Scientist: This site on an HPt domain-containing protein from Paracoccaceae mixes greasy side chains with many acidic ones along its helices. How does a nanobody cover the first kind while accommodating the charges of the second?

The target: MGNPREAPVIDRERLQELRHEIGEEDFAEVVTMFLDEMRASLQDLRNTPAMAGQDALHGLRGSALNLGFTDFADACTKAEHRAAAGQPVDVVYLDWLFSESVSSVRTDLPATVA

The starting nanobody, numbered sequentially rather than by an antibody scheme: QVQLVESGGGLVQAGGSLRLSCAASGSTSSIFLMGWYRQAPGKERELVAAILSRSGFTYYADSVKGRFTISRDNAKNTVYLQMNSLKPEDTAVYYCAARLRGRRPFYWGQGTQVTVSS

Co-folded model of the target and the binder:
């Protein structure tokens, strides 16, 4: 498993369409909700045996797609397949890619989003 | 506090339709989002559809787009999930959920079983 050398792929059009449709205040709430869910799932993954990690990875993929975190969602899919095959999941890589994905969209987010 | 009361689940043949209802009561003015999650045996809950209280914007999971429709009756604080073209993989317990503004946890209904036979 290698680290990406480039910024993660983000579906920025999805984020901008959501922001436009629901307004800035609701956009902040929706983004915060999904980020909180993803952070909690990553913490669960750190604390969970590989087999139980399949459910957390599936949930992470879903939340990632809702925010347009395309590369992160793909990484979760690959990790889900590894977990299903009894192979270790590289949680350090997933943590890094999550942080990079958030950083990549920071300028698209309201200042109130953590 | 918010209380959520679900109804409308049941057994239906593949290709059929069901309509779920969820009435919210209590301190409902802070509700930011209402929606439906589902949980099949041995799986985590997944978001199916949601509607935002202010804008009325709707969201659907890819697996249900074009088949399910969420709607809201503002006067009754009730949301509905119209489920058409049902498939066996839609079989699950469906939970109504509400989220209040301010990073509050979700409130959940008791769940209603939907079973789609092939």
């Amino acid at each position: 498993m290698g680290n990406p050398r480039e910024a993660p792929v983000i579906d920025r059009e999805r984020l901008q369409e959501l922001r436009h449709e629901i307004g800035e205040e609701d956009f902040a709430e929706v983004v915060t909700m999904f980020l909180d869910e993803m952070r909690a799932s990553l913490q669960d993954l750190r604390n969970t045996p590989a087999m139980a990690g399949q459910d957390a990875l599936h949930g992470l993929r879903g939340s990632a797609l809702n925010l347009g975190f395309t590369d992160f969602a793909d990484a979760c899919t690959k990790a889900e397949h590894r977990a299903a095959a009894g192979q270790p999941v590289d949680v350090v890589y997933l943590d890094w890619l999550f942080s990079e994905s958030v950083s990549s969209v920071r300028t698209d987010l309201p200042a109130t989003v953590a | 506090q918010v209380q959520l009361v679900e109804s409308g689940g049941g057994l239906v043949q593949a290709g059929g339709s069901l309509r779920l209802s969820c009435a919210a009561s209590g301190s409902t003015s802070s509700i930011f989002l209402m929606g439906w999650y589902r949980q099949a045996p041995g799986k985590e809950r997944e978001l199916v559809a949601a509607i935002l209280s202010r804008s009325g914007f709707t969201y659907y999971a890819d697996s249900v787009k074009g088949r399910f429709t969420i709607s809201r009756d503002n006067a009754k604080n009730t949301v509905y999930l119209q489920m058409n073209s049902l498939k066996p993989e839609d079989t699950a317990v469906y939970y109504c959920a509400a989220r209040l503004r301010g990073r509050r946890p979700f409130y959940w209904g008791q769940g209603t079983q939907v079973t789609v036979s092939s």

Colleague: Every structure and binding effect here is computed from models, not measured. Each design is compared with the parent, the best one so far.

Scientist: Take F32S/R99N. The binder's F32, in CDR1, rests on the target's E29 and V30, and R99, in CDR3, on M33.

Colleague: It ranks far worse, with no reliable pose. Both side chains shrink and probably cover less of the helix, but their effects can't be separated.

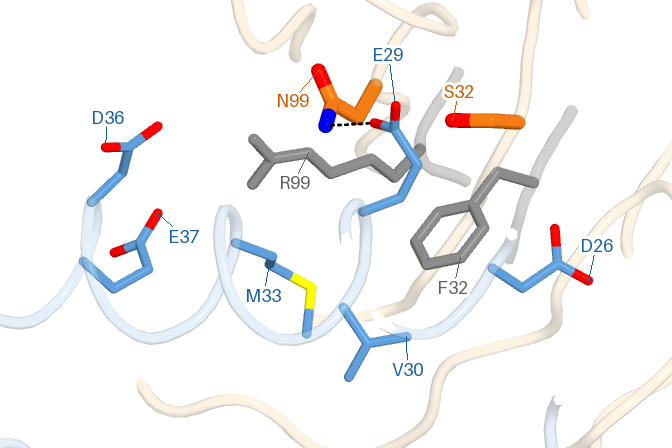
F32S/R99N near target D26, E29, V30, M33, D36 and E37, with old side chains gray, new ones orange and target residues blue. Here and below, any dashes link polar atoms that lie close in one sampled model; the discussion ignores those that don't recur across predictions.

Scientist: What about R101T? That CDR3 arginine forms a salt bridge with the target's D26.

Colleague: Computed binding goes down, and the model can't place the binder confidently. Threonine is short and neutral, so the lost charge pair is a likely cause.

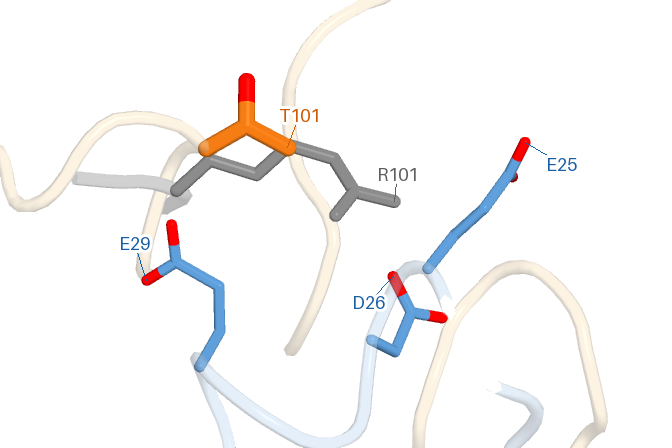
R101T beside target E25, D26 and E29.

Scientist: And F32R/R99I, at the positions touching target E29, V30 and M33?

Colleague: The pair is predicted to weaken binding greatly, and no trustworthy pose emerges. An arginine near acids and an isoleucine near methionine sound plausible, but may fit poorly. Either could be responsible.

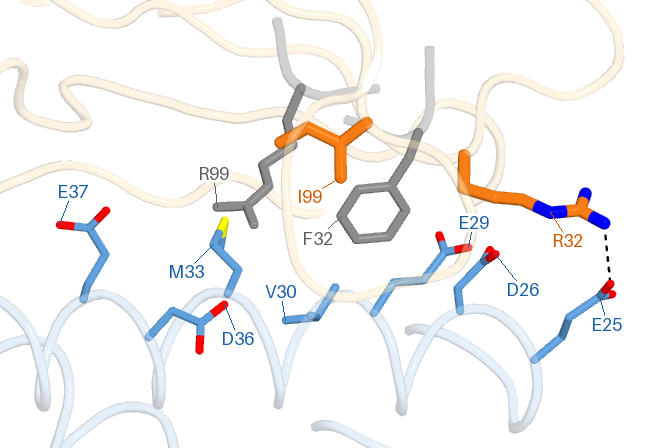
F32R/R99I with target E25, D26, E29, V30, M33, D36 and E37.

Scientist: In CDR2, F57 lies against the target's L18, E21 and I22. What does F57Y do?

Colleague: It ranks better and becomes the parent. Tyrosine keeps those contacts, and the binder's R101 gains a salt bridge to target E25. The ring presumably preserves the fit while its hydroxyl suits the polar surroundings.

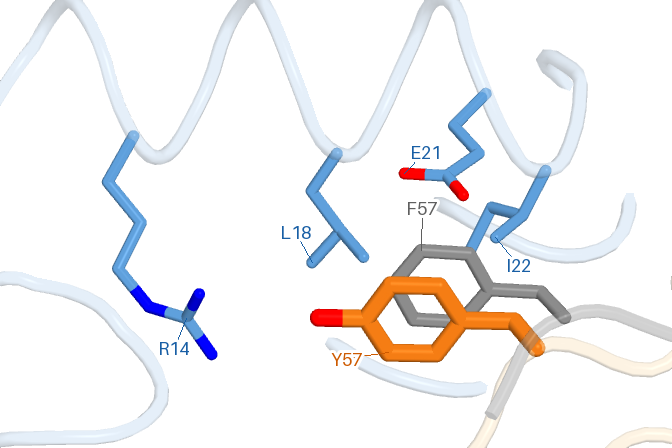
F57Y among target R14, L18, E21 and I22.

Scientist: Nearby, the binder's Y59 touches and hydrogen-bonds to target N66. How does Y59F fare?

Colleague: It is predicted to bind far better and is carried forward. Phenylalanine contacts the target's L18, V30 and F34 as well as N66. Without the hydroxyl, the ring can probably settle into that hydrophobic patch, outweighing the lost hydrogen bond.

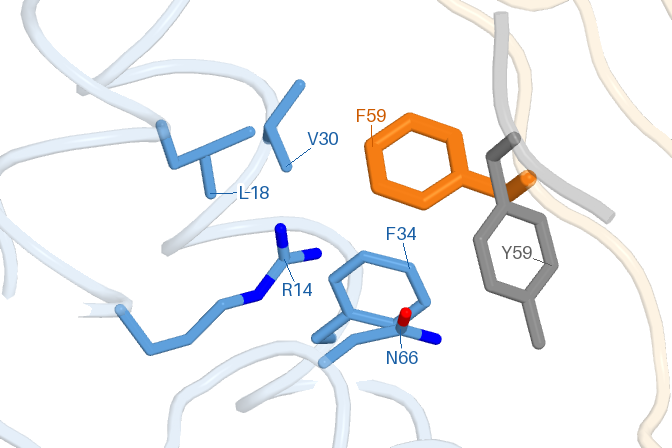
Y59F with target R14, L18, V30, F34 and N66.

Scientist: In this parent, R99 lies on target M33 and pairs with D36. What happens with R99P?

Colleague: The replacement is predicted to be harmful. Proline only grazes M33 and makes no salt bridge. Arginine seems to do double duty, with its carbon stem on the methionine and its charged tip at an acid.

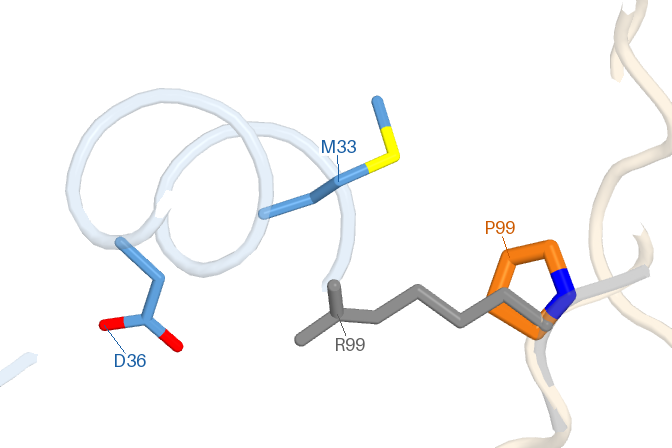
R99P beside target M33 and D36.

Scientist: And Y57M? In the parent's model, the tyrosine hydrogen-bonds to target R14 besides covering L18, E21 and I22.

Colleague: Computed binding falls sharply. Methionine still meets L18, E21 and I22, but the bond to R14 goes, as does the bridge from binder R101 to target E25. A flexible, greasy chain is apparently no substitute for a ring with a polar tip.

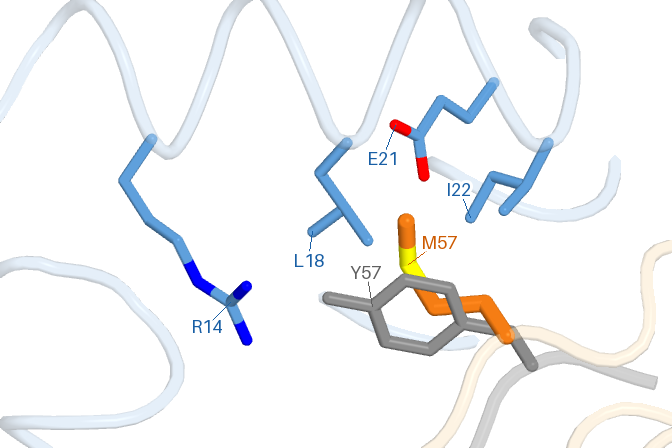
Y57M among target R14, L18, E21 and I22.

Scientist: R54, also in CDR2, makes a salt bridge to the target's E25. What about R54I?

Colleague: That ranks worse. Isoleucine merely brushes target D26, and this acidic stretch probably prefers a long, positive partner.

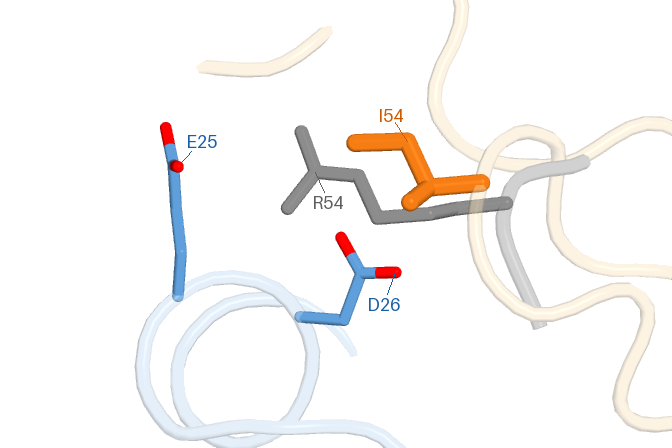
R54I beside target E25 and D26.

Scientist: The parent's R101 pairs with both E25 and D26 on the target. What does R101D do?

Colleague: It is predicted to weaken binding. Aspartate loses those bridges and hardly reaches target E29. It also brings negative charge toward acids, which may add to the cost.

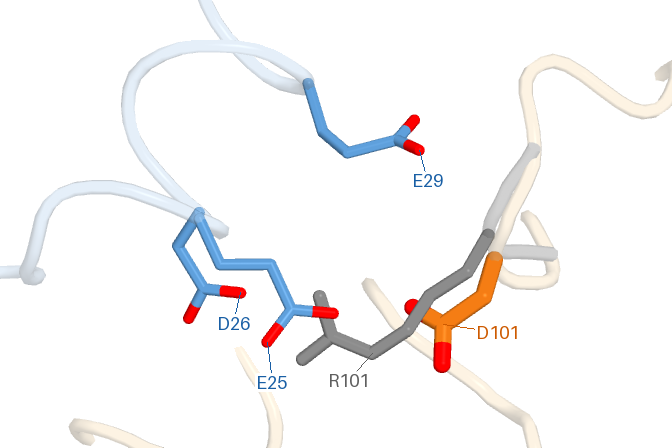
R101D with target E25, D26 and E29.

Scientist: Consider L52K in CDR2, where leucine sits against the target's I22 and V30.

Colleague: It ranks far worse, and the pose becomes uncertain. Although the site is acidic overall, this spot is hydrophobic, and burying a lysine's charge there is probably costly.

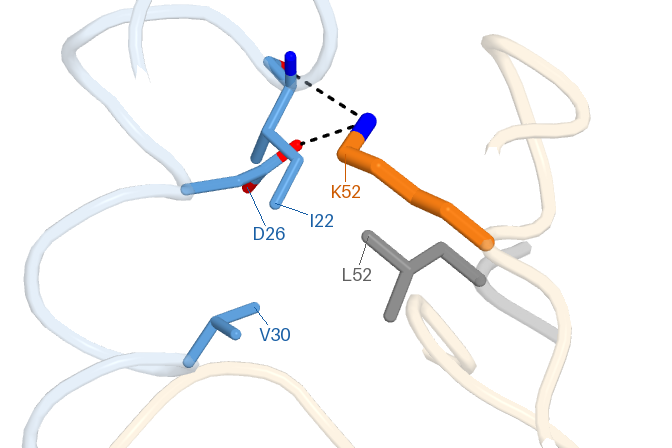
L52K near target I22, D26 and V30.

Scientist: How about R101N, replacing the arginine that bridges to target E25 and D26 with an amide?

Colleague: It is predicted to bind worse. Asparagine makes only glancing contact with target E29. Since neutral threonine and asparagine both lose ground, as aspartate does, the common cause is probably the loss of arginine's charge and reach.

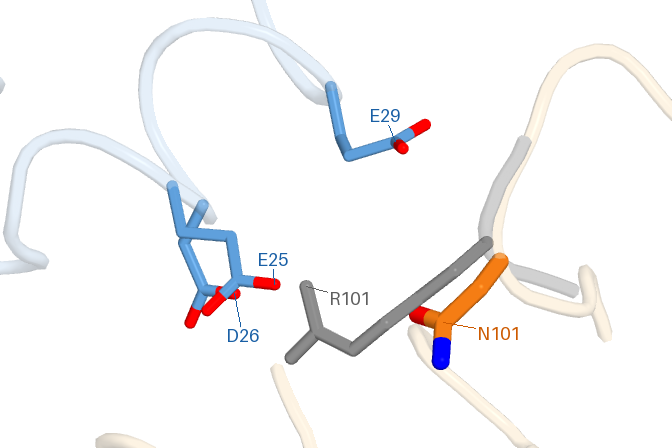
R101N with target E25, D26 and E29.

Scientist: Now S53T/F106P. In CDR2, S53 has no consistent target contact, while F106, in CDR3, leans on the target's M33.

Colleague: Together they are predicted to strengthen binding, and both enter the parent. Neither new residue steadily touches the target, but binder R99 gains a salt bridge to target E37, and R101 now lies against E29. The loops may be subtly reshaped, though the contacts don't reveal how, or which replacement matters.

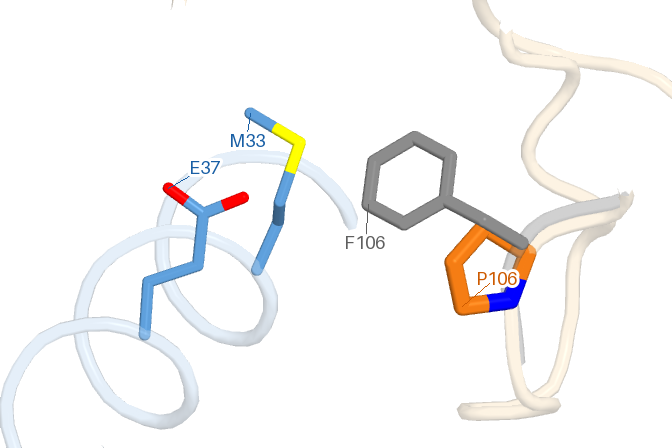
F106P near target M33 and E37.

Scientist: The binder's S55, in CDR2, just skims target E21 and I22. What comes of S55H?

Colleague: Computed binding goes down. Histidine rests on I22 and hydrogen-bonds to its backbone, so the contacts don't explain the decline. The larger side chain might strain the loop.

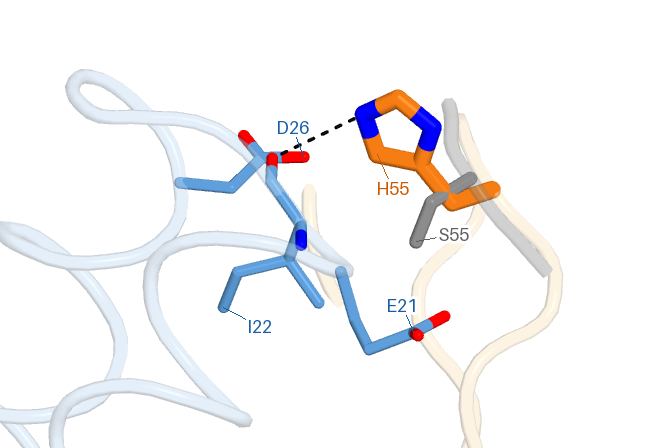
S55H beside target E21, I22 and D26.

Scientist: And S55L/F59Y? That changes the same lightly touching serine, plus the phenylalanine on target L18, V30 and F34.

Colleague: The combination ranks far worse and has no dependable pose. Restoring the hydroxyl at 59 reverses an earlier gain and probably contributes, but leucine at 55 may cost something too.

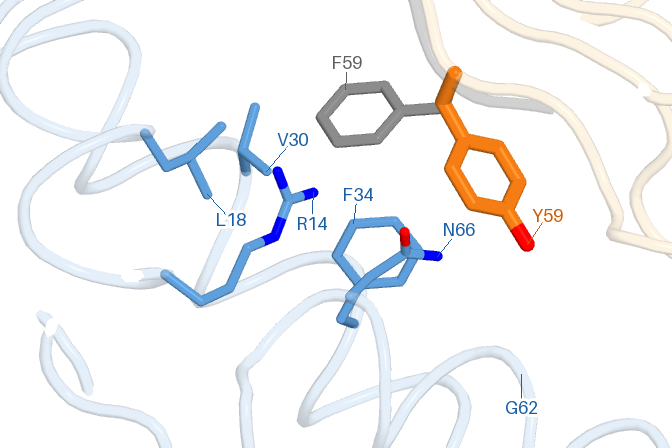
F59Y, with the variant laid onto the parent's pose, near target R14, L18, V30, F34, G62 and N66.

Scientist: What about F59D, replacing that ring on target L18, V30 and F34 with an acid?

Colleague: It is predicted to be very harmful. Aspartate leaves the patch and scarcely touches target N66. In the binder's framework, Y37 loses its hydrogen bond to target E37, K43 loses its salt bridge to D55, and E44 comes close to the like-charged D55. Binder R54 gains contact with target E25, but losing the ring seems to unsettle the wider interface.

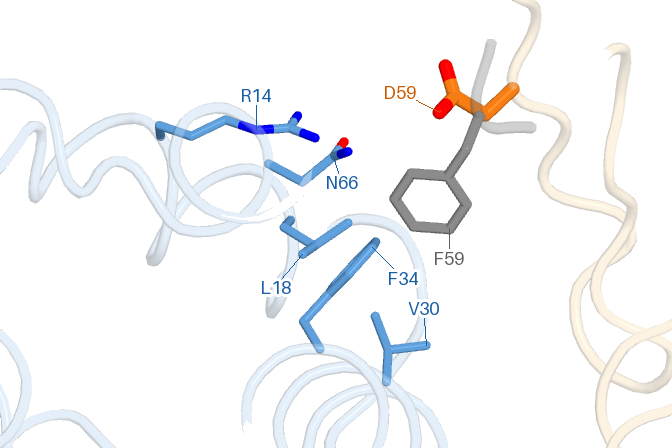
F59D with target R14, L18, V30, F34 and N66.

Scientist: And F59N, putting a neutral amide in place of the ring on that same patch?

Colleague: It is predicted to bind far worse. The binder adopts a different pose, with asparagine touching target I22 and hydrogen-bonding to the backbone of H20 and E21. So the trouble with aspartate probably goes beyond charge: neither small polar residue covers the patch.

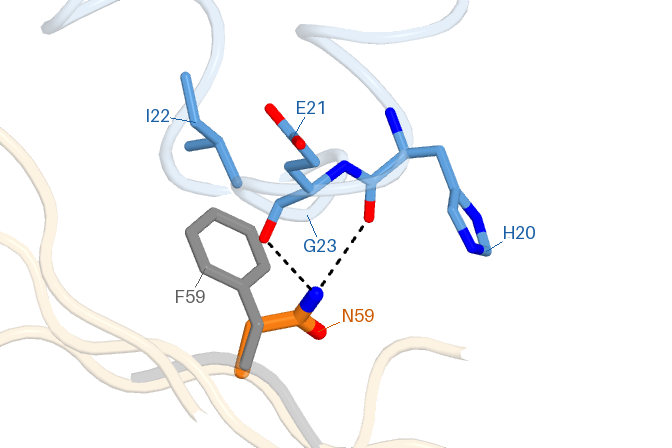
F59N near target H20, E21, I22 and G23, with the parent binder laid onto the variant's pose.

Scientist: Which design comes out on top?

Colleague: The one carrying S53T/F57Y/Y59F/F106P. It ranks far better than the start, and its interface is predicted with confidence.

Its sequence: QVQLVESGGGLVQAGGSLRLSCAASGSTSSIFLMGWYRQAPGKERELVAAILTRSGYTFYADSVKGRFTISRDNAKNTVYLQMNSLKPEDTAVYYCAARLRGRRPPYWGQGTQVTVSS

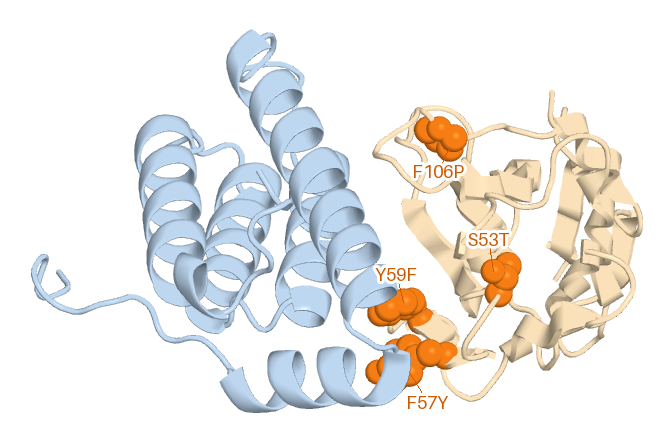
The final complex, with the target pale blue, the binder pale orange and side chains that differ from the start as orange spheres.

Scientist: So what does this target want from a binder?

Colleague: The predictions favor a hydrophobic center in CDR2: phenylalanine at 59 on the target's L18, V30 and F34, leucine at 52 on I22 and V30, and tyrosine at 57 covering L18, E21 and I22 while bonding to R14. Around it they favor arginines, with binder R54 meeting target E25, R101 meeting E25 and D26, and R99 lying across M33 toward E37. The binder's F32 stays against target E29, and T53 with P106 is favored, though the evidence for these comes only from paired replacements.

The predictions argue against polar or charged groups at 52 and 59, losing the ring at 57, enlarging S55, and trading those arginines for short side chains. A new hydrogen bond does not by itself improve computed binding, since each side chain has to suit the particular patch it faces.